# A nanobody against 5-carboxymethyl-2-hydroxymuconate isomerase

One arginine on a target helix met the binder in two ways, forming a salt bridge with a glutamate and lying against an aromatic ring. The target was 5-carboxymethyl-2-hydroxymuconate isomerase from Alphaproteobacteria, and the binder was a 120-residue nanobody.

Target sequence: MPNVKLYIDDSRYAEARPRISALLPGLRDMLCARLEVDRAACQLAVLPVLALPDQPGINAELHVLPRASRSRDRLEAVAAELRTLLAQDSGLTVAVRIVTLDAATYVALK

Starting nanobody: ELQLVESGGGLVQAGGSLTVSCAASGDISRVYFSGWSRQAPGKERELVAEISRTGILIHADTVKGRFTISRDNAKNTLYLQMNSLKPEDTAMYYCAAGRMDRKGAVVYHWGQGTQVTVSG

Co-folded model of the target and the binder:
């Protein structure tokens, strides 16, 4: 169950929005395929933020539950794929962070 | 429909090299990932190597530095170059690809496999 937030530098958001919006369905499908979840389990949002000019234009944050299929190598490959797709589409520098949640204490009401 | 056909397996002495190929009957560059798995007698199938849509690679720890996956989009073909082969590499090698169906579920397509036997 990935929960995904894409923080984008607000000064770049208005120009990038149409391309990022068009990219979102494909990003969701890639994440679903790579993390082995249905579309309904993958939450994506784009959030414009105030950012420093010497930081990446996009900071992507993923929260995932642990699974045996979600090895560190798998998550690194997912992060690299996501970074590549976002950077190619936006022309911005992209950072990606993936955090594995503790299944015993994580609570979500859907 | 995507169909996958492996070839290039055979008998190789330990320390030798072999390349196996997987020909696809559809555009393999549009799948979300494709790769090679293997299954030795009495063991479960295990991932060997995988390549994503944008070219990101995964290799299993047991083959890192020895095996290299690659893809030729013009020929619609996936390759696995196997070097420094060991008897433990003896297995049926399967080509696989992952697509998303119209309901949003991952669908795996598998080939029939090609046998690699490493004599020691």
């Amino acid at each position: 169950m990935p929960n995904v937030k894409l923080y984008i530098d607000d000064s770049r958001y208005a120009e990038a929005r149409p391309r990022i919006s068009a990219l979102l369905p494909g990003l969701r499908d890639m994440l679903c395929a790579r993390l082995e979840v249905d579309r309904a389990a993958c939450q994506l949002a784009v959030l414009p933020v105030l950012a420093l000019p010497d930081q990446p234009g996009i900071n992507a944050e993923l929260h995932v539950l642990p699974r045996a299929s979600r090895s560190r190598d798998r998550l690194e490959a997912v992060a690299a794929e996501l970074r590549t797709l976002l950077a190619q589409d936006s022309g911005l520098t992209v950072a990606v962070r993936i955090v594995t949640l503790d299944a015993a204490t994580y609570v979500a009401l859907k | 429909e995507l169909q996958l056909v492996e070839s290039g397996g055979g008998l190789v002495q330990a320390g030798g090299s072999l390349t196996v190929s997987c020909a696809a009957s559809g555009d393999i560059s549009r799948v979300y990932f494709s790769g090679w798995s293997r299954q030795a007698p009495g063991k479960e199938r295990e991932l060997v190597a995988e390549i994503s849509r944008t070219g990101i690679l995964i290799h299993a720890d047991t083959v890192k530095g020895r095996f290299t996956i690659s893809r030729d989009n013009a020929k619609n073909t996936l390759y696995l170059q196997m070097n420094s082969l060991k008897p433990e590499d003896t297995a049926m090698y399967y080509c696989a690809a992952g697509r998303m169906d119209r309901k949003g579920a991952v669908v795996y397509h598998w080939g029939q496999g090609t046998q690699v036997t490493v004599s020691g």

Every structure and change in binding below was predicted, not measured. Numbering is sequential along each chain and follows no antibody scheme.

That arginine, Arg34, belonged to the target helix facing CDR1. CDR2 covered the helical stretch from target Asp73 to Leu85, and CDR3 ran beside target Glu36 to Arg39. Each round mutated the parent, meaning the best design so far.

1. With Y32W, E50A and G104Y on the binder, predicted affinity decreased relative to the parent. Binder Tyr32 had rested on target Asp29, Met30 and Ala33, while binder Glu50 had paired with target Arg34 and Arg74. Alanine cannot form those salt bridges, and the other mutations added bulk, in Gly104's case near target Val37 to Arg39. The variant could not be placed reliably on the target, and no single mutation could be blamed.

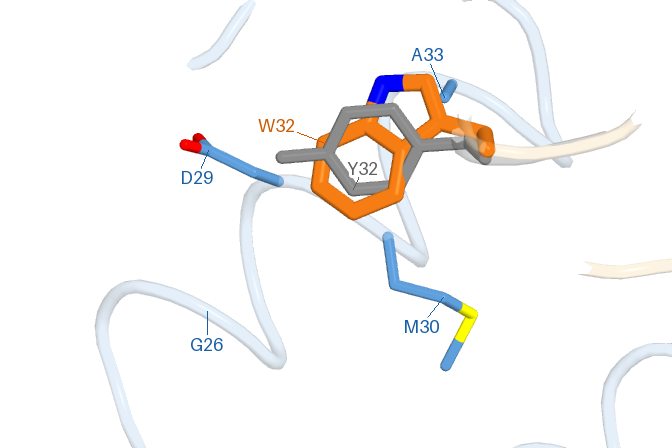
Y32W is overlaid on the parent's pose, with the old side chain gray, the new one orange, and target Gly26, Asp29, Met30 and Ala33 blue. Each close-up shows one of several predicted models, with close polar atoms joined by dashes; only those that persist from model to model count as bonds in the text.

2. All told, the Y108N variant was predicted to bind more weakly. In CDR3, Tyr108 had made a hydrogen bond to target Glu36. Asparagine can also donate such a bond, but it is much shorter and may have failed to reach. The variant's position was too uncertain to check this.

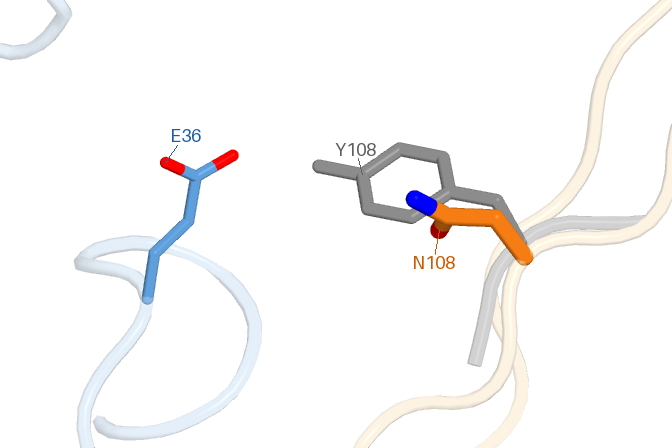
Y108N is overlaid on the parent's pose beside target Glu36.

3. With D101W, R102Q and K103E in place, the binder plausibly bound worse, according to the prediction. In CDR3, Asp101 had lacked a steady partner, and Arg102 and Lys103 had only grazed target Arg39. Those sparse contacts did not explain the loss, and no dependable structure emerged.

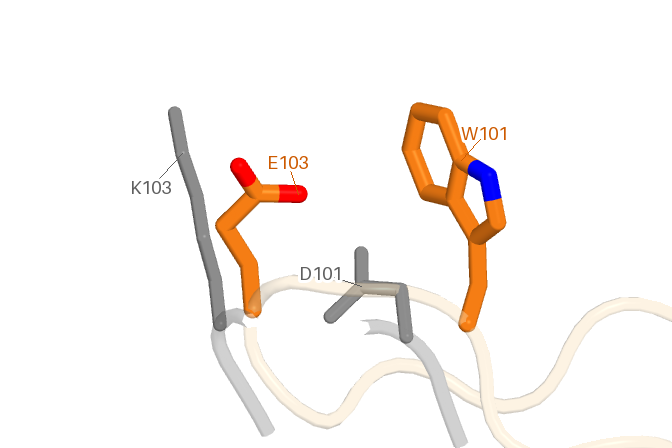
D101W and K103E are shown, with no target residue near enough to draw.

4. For S52N, modelled binding deteriorated relative to the parent. Ser52 in CDR2 had hydrogen-bonded to target Glu81. A small hydroxyl suits a carboxylate at close range, and asparagine's larger amide may not have fitted the same gap, although its placement remained unresolved.

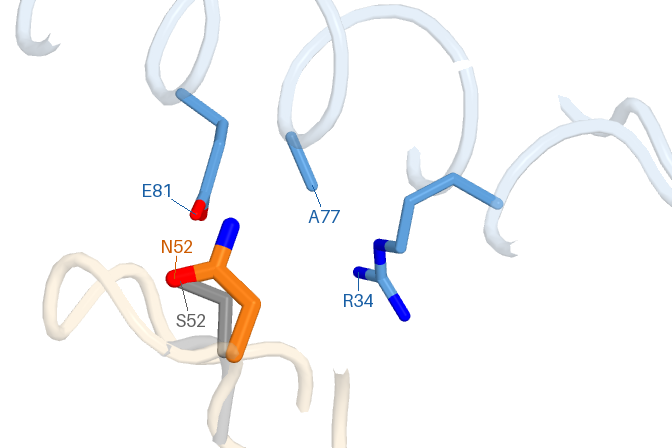
S52N is overlaid on the parent's pose among target Arg34, Ala77 and Glu81.

5. The E50K, G104R and V106A variant was impaired in predicted binding. Lysine put a positive charge where binder Glu50 had engaged target Arg34 and Arg74, and binder Arg104 added another near target Arg39. Binder Val106, which had touched target Ala33, was also shortened. Repulsion was a reasonable suspect, but the mutations came together and gave no trustworthy pose.

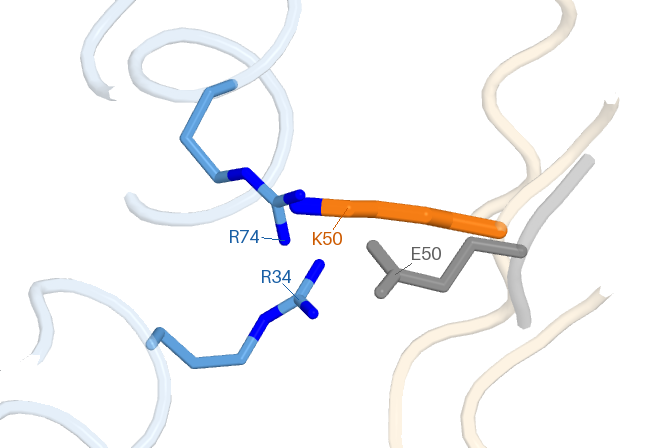
E50K is overlaid on the parent's pose beside target Arg34 and Arg74.

6. The binder with G104S was expected to bind about as avidly as the parent. Gly104 in CDR3 had brushed target Val37, Asp38 and Arg39, whereas serine settled against Arg39. The small side chain was accommodated without evident benefit, so the starting design remained the parent.

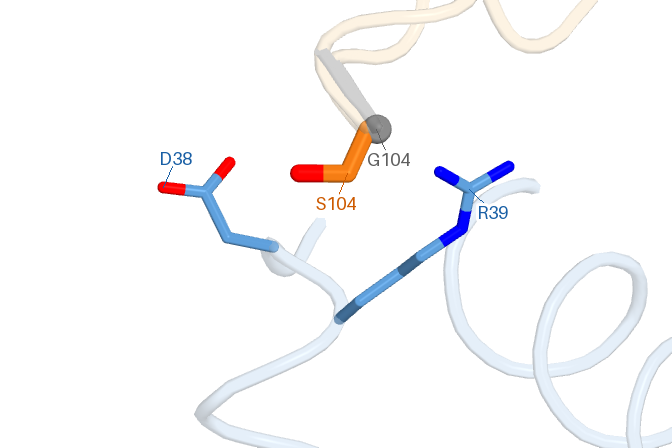
G104S is shown with target Asp38 and Arg39.

7. With A105K on the binder, predicted affinity increased. Ala105 in CDR3 had scarcely reached target Asp38. Lysine lay against that loop residue and formed a salt bridge with it, so its length and complementary charge probably supplied the gain. This variant became the parent.

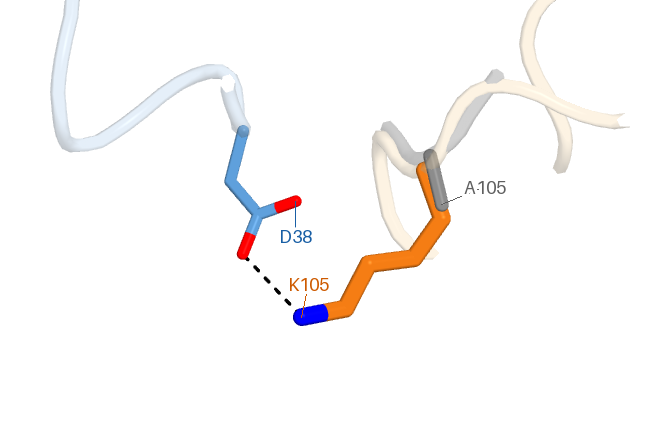
A105K is shown with target Asp38.

8. Taken together, F33W, T54Y and D101W gave a variant predicted to bind far more weakly. Binder Phe33 had leaned on target Ala33 and Arg34, binder Thr54 had sat against target Glu81 and Leu85, and binder Asp101 had skimmed target Arg39. Every replacement was larger, suggesting crowding somewhere, but no reliable complex showed where.

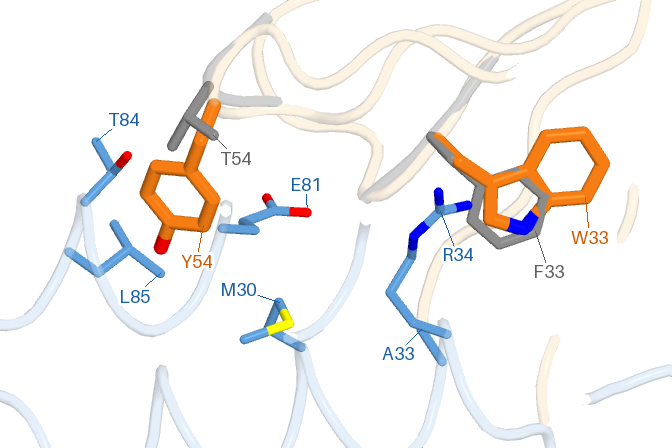
T54Y and F33W are overlaid on the parent's pose near target Met30, Ala33, Arg34, Glu81, Thr84 and Leu85.

9. With F33W, R102E and K105G in place, the binder was predicted to bind better. Binder Trp33 rested on target Arg34, though no longer on Ala33, and binder Gly105 gave up the salt bridge to target Asp38. Binder Glu102 and Asp101 gained backbone hydrogen bonds with target Arg39, whose positive charge may also have suited glutamate better than arginine. Elsewhere, binder Thr54 gained a backbone hydrogen bond to target Glu81, and binder Tyr108 closed against target Glu36. This round alone could not divide the credit, and all three mutations were carried forward.

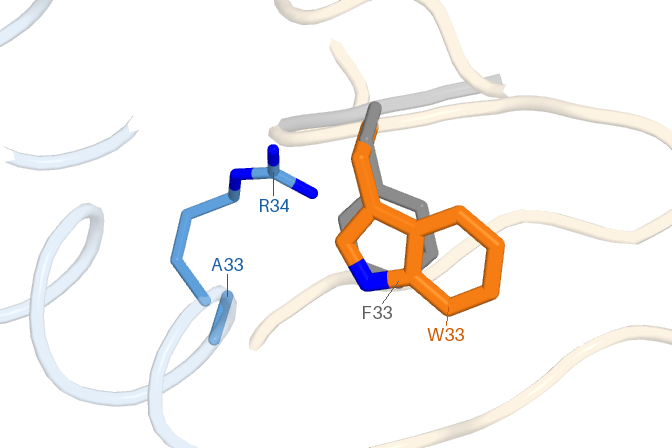
F33W is shown with target Ala33 and Arg34.

10. For S52H, computed binding deteriorated sharply. Histidine put a ring in place of the binder hydroxyl that had bonded to target Glu81, and no convincing pose was found. Since asparagine had also lost ground, this position seemed to need small size as well as polarity.

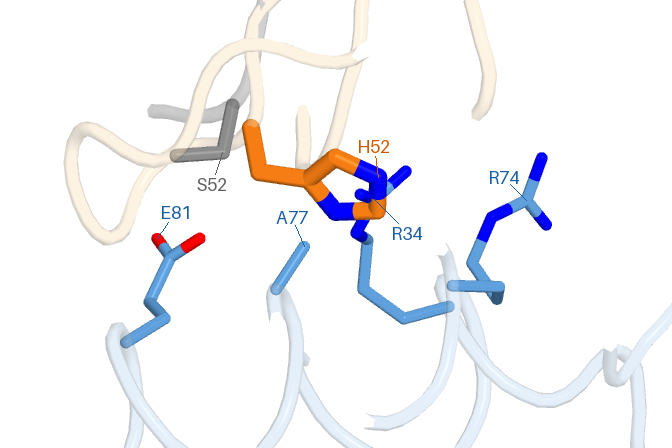
S52H is overlaid on the parent's pose among target Arg34, Arg74, Ala77 and Glu81.

11. In predicted binding, the W33F variant was severely impaired. This reversal isolated one mutation from round 9 and showed that tryptophan mattered in this parent. Binder Phe33 still touched target Arg34 and, along with binder Val106, regained target Ala33, while binder Asp101 lost its backbone bond to target Arg39. Tryptophan's broader, electron-rich ring may have made a better surface for the arginine, outweighing the recovered contacts.

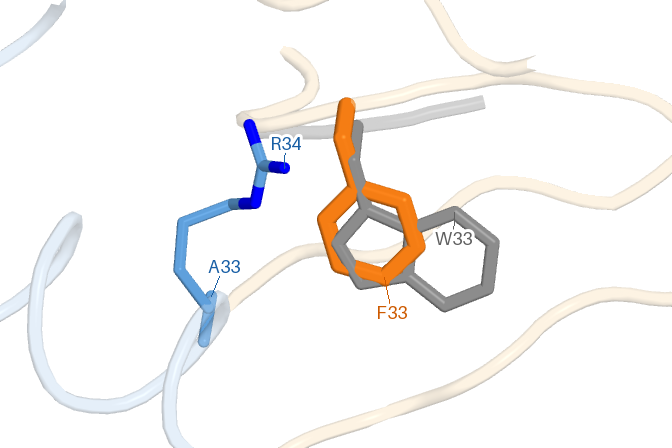
W33F is shown with target Ala33 and Arg34.

12. The binder with I58R was expected to bind far less avidly than the parent. Ile58 in CDR2 had lain across target Asp73, Arg74 and Ala77. Although arginine might have paired with the aspartate, it replaced a compact nonpolar group with a positive charge near target Arg74. That mismatch was only an inference, as the complex could not be modelled with confidence.

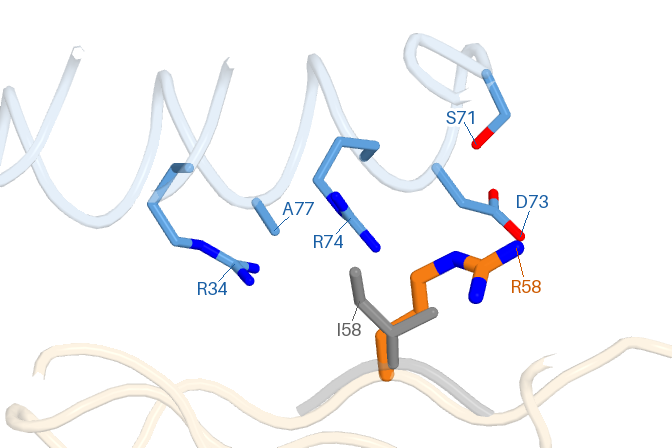
I58R is overlaid on the parent's pose near target Arg34, Ser71, Asp73, Arg74 and Ala77.

13. With I56H on the binder, predicted affinity decreased greatly. Ile56 in CDR2 had covered target Ala77, Ala80 and Glu81. Alanines on neighbouring helical turns offer a small nonpolar patch, which probably suited isoleucine better than a polar ring. The variant's own contacts remained uncertain.

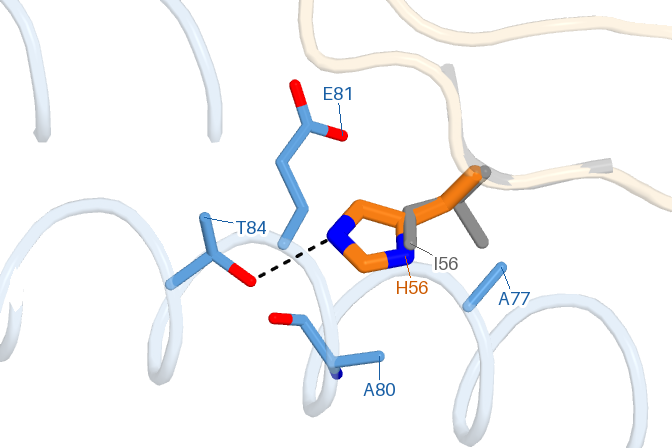
I56H is shown with target Ala77, Ala80, Glu81 and Thr84.

14. All told, the Y32F, E50Q and T54S variant was predicted to bind much more weakly. These conservative mutations removed a hydroxyl from the ring over target Asp29, Met30 and Ala33, the charge facing target Arg34 and Arg74, and a methyl near target Glu81 and Leu85. No secure pose remained. Every variant lacking binder Glu50 had fared worse, but none had changed it alone.

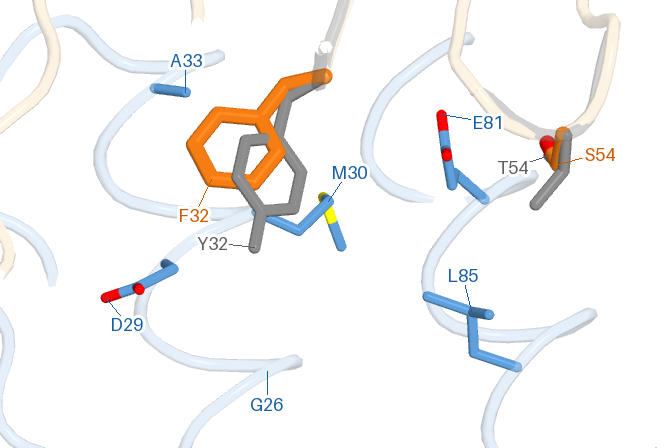
Y32F and T54S are overlaid on the parent's pose near target Gly26, Asp29, Met30, Ala33, Glu81 and Leu85.

15. With G105N in place, the binder was modelled as binding worse. Asparagine, like glycine, made only glancing contact with target Asp38. Binder Met100 gained contact with target Arg39, and binder Val106 gained a backbone hydrogen bond to target Asp38, so the contacts did not account for the decline.

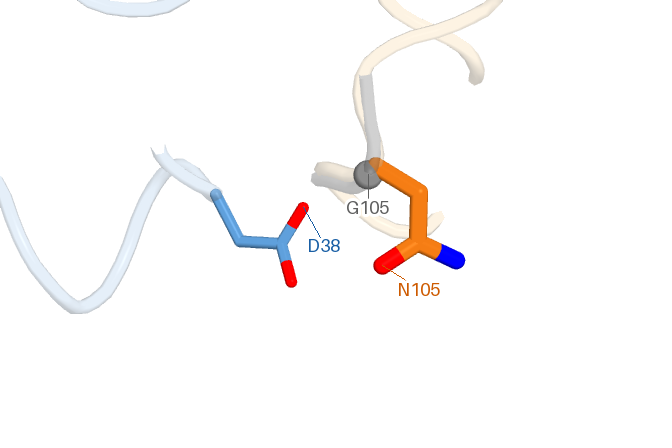
G105N is shown with target Asp38.

16. For Y32E, predicted binding deteriorated steeply. Binder Tyr32 had spread its ring over target Asp29, Met30 and Ala33. Glutamate removed that broad surface and brought a negative charge toward the aspartate. Either effect could have hurt, and the variant had no well-defined placement.

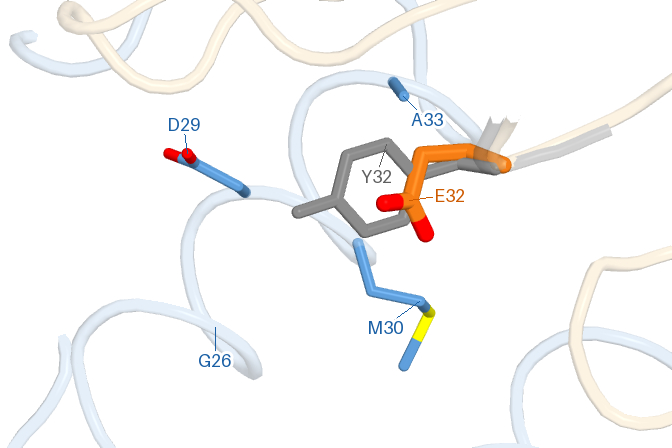
Y32E is overlaid on the parent's pose near target Gly26, Asp29, Met30 and Ala33.

17. The D101T variant was impaired in computed binding. Binder Asp101 had held a backbone hydrogen bond with target Arg39, which threonine hardly touched. Losing the negative charge, or adding a side chain branched close to the backbone, may have shifted this part of CDR3.

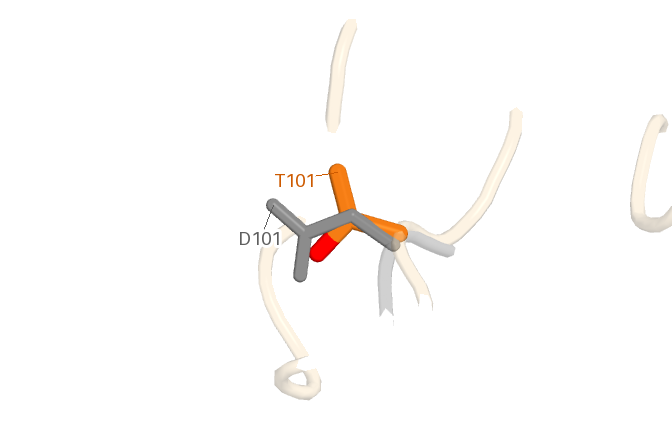
D101T is shown, with no target residue near enough to draw.

18. The binder with R99G was expected to bind far more avidly than the parent. Arg99 in CDR3 had made no steady target contact, and glycine only brushed target Ala33. The larger changes lay nearby: binder Met100 gained contact with target Asp38 and Arg39, and binder Val106 formed a backbone hydrogen bond to Asp38, while binder Asp101 lost its bond to Arg39. Removing a bulky, charged side chain may have let the loop settle more comfortably. Similar contacts had accompanied a loss in round 15, however, so they were not a full explanation. R99G was kept.

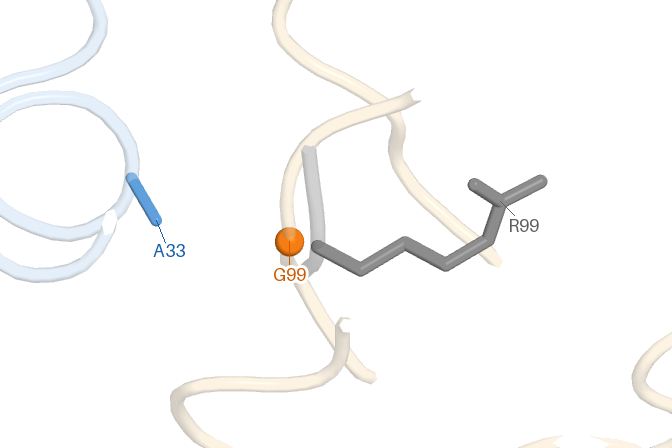
R99G is shown with target Ala33.

The round 18 variant was the best overall, with a confidently modelled interface and far better predicted binding than the start. It differed from the start by F33W, R99G, R102E and A105G.

Final nanobody: ELQLVESGGGLVQAGGSLTVSCAASGDISRVYWSGWSRQAPGKERELVAEISRTGILIHADTVKGRFTISRDNAKNTLYLQMNSLKPEDTAMYYCAAGGMDEKGGVVYHWGQGTQVTVSG

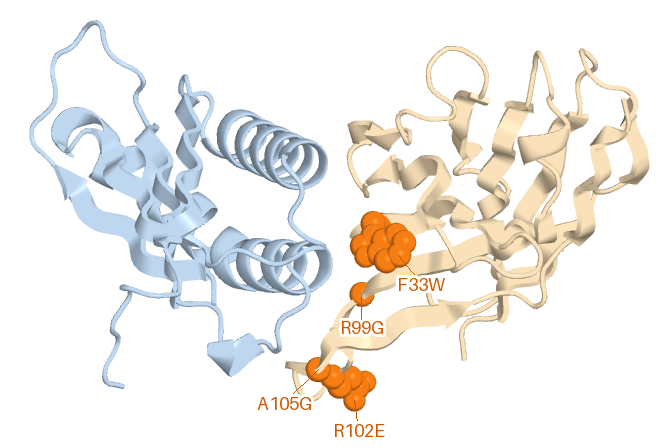
The whole final complex is shown with the target pale blue, the binder pale orange, and the side chains that differ from the start as orange spheres.

Against this target, the predictions favored aromatic residues in CDR1: Tyr32 over target Asp29, Met30 and Ala33, and Trp33 against target Arg34. In CDR2 they favored a small hydrogen-bonding Ser52 facing target Glu81, with nonpolar Ile56 and Ile58 around target Ala77. Binder Glu50, bridging target Arg34 and Arg74, and binder Thr54, against target Glu81, Thr84 and Leu85, also appeared worth keeping, although neither was tested alone.

In CDR3, the predictions favored Gly99, an acidic Asp101, and Tyr108 reaching target Glu36. The best design followed the target from Glu36 to Arg39, using packing by binder Met100 and Val106 and backbone hydrogen bonds at binder Gly104 and Val106. Binder position 105 followed no simple rule, since lysine beat alanine in one parent and glycine beat asparagine in another. The predictions argued against enlarging binder Ser52, putting histidine or arginine in place of Ile56 or Ile58 respectively, shrinking Trp33, or bringing like charges toward target Asp29 and the Arg34 and Arg74 pair.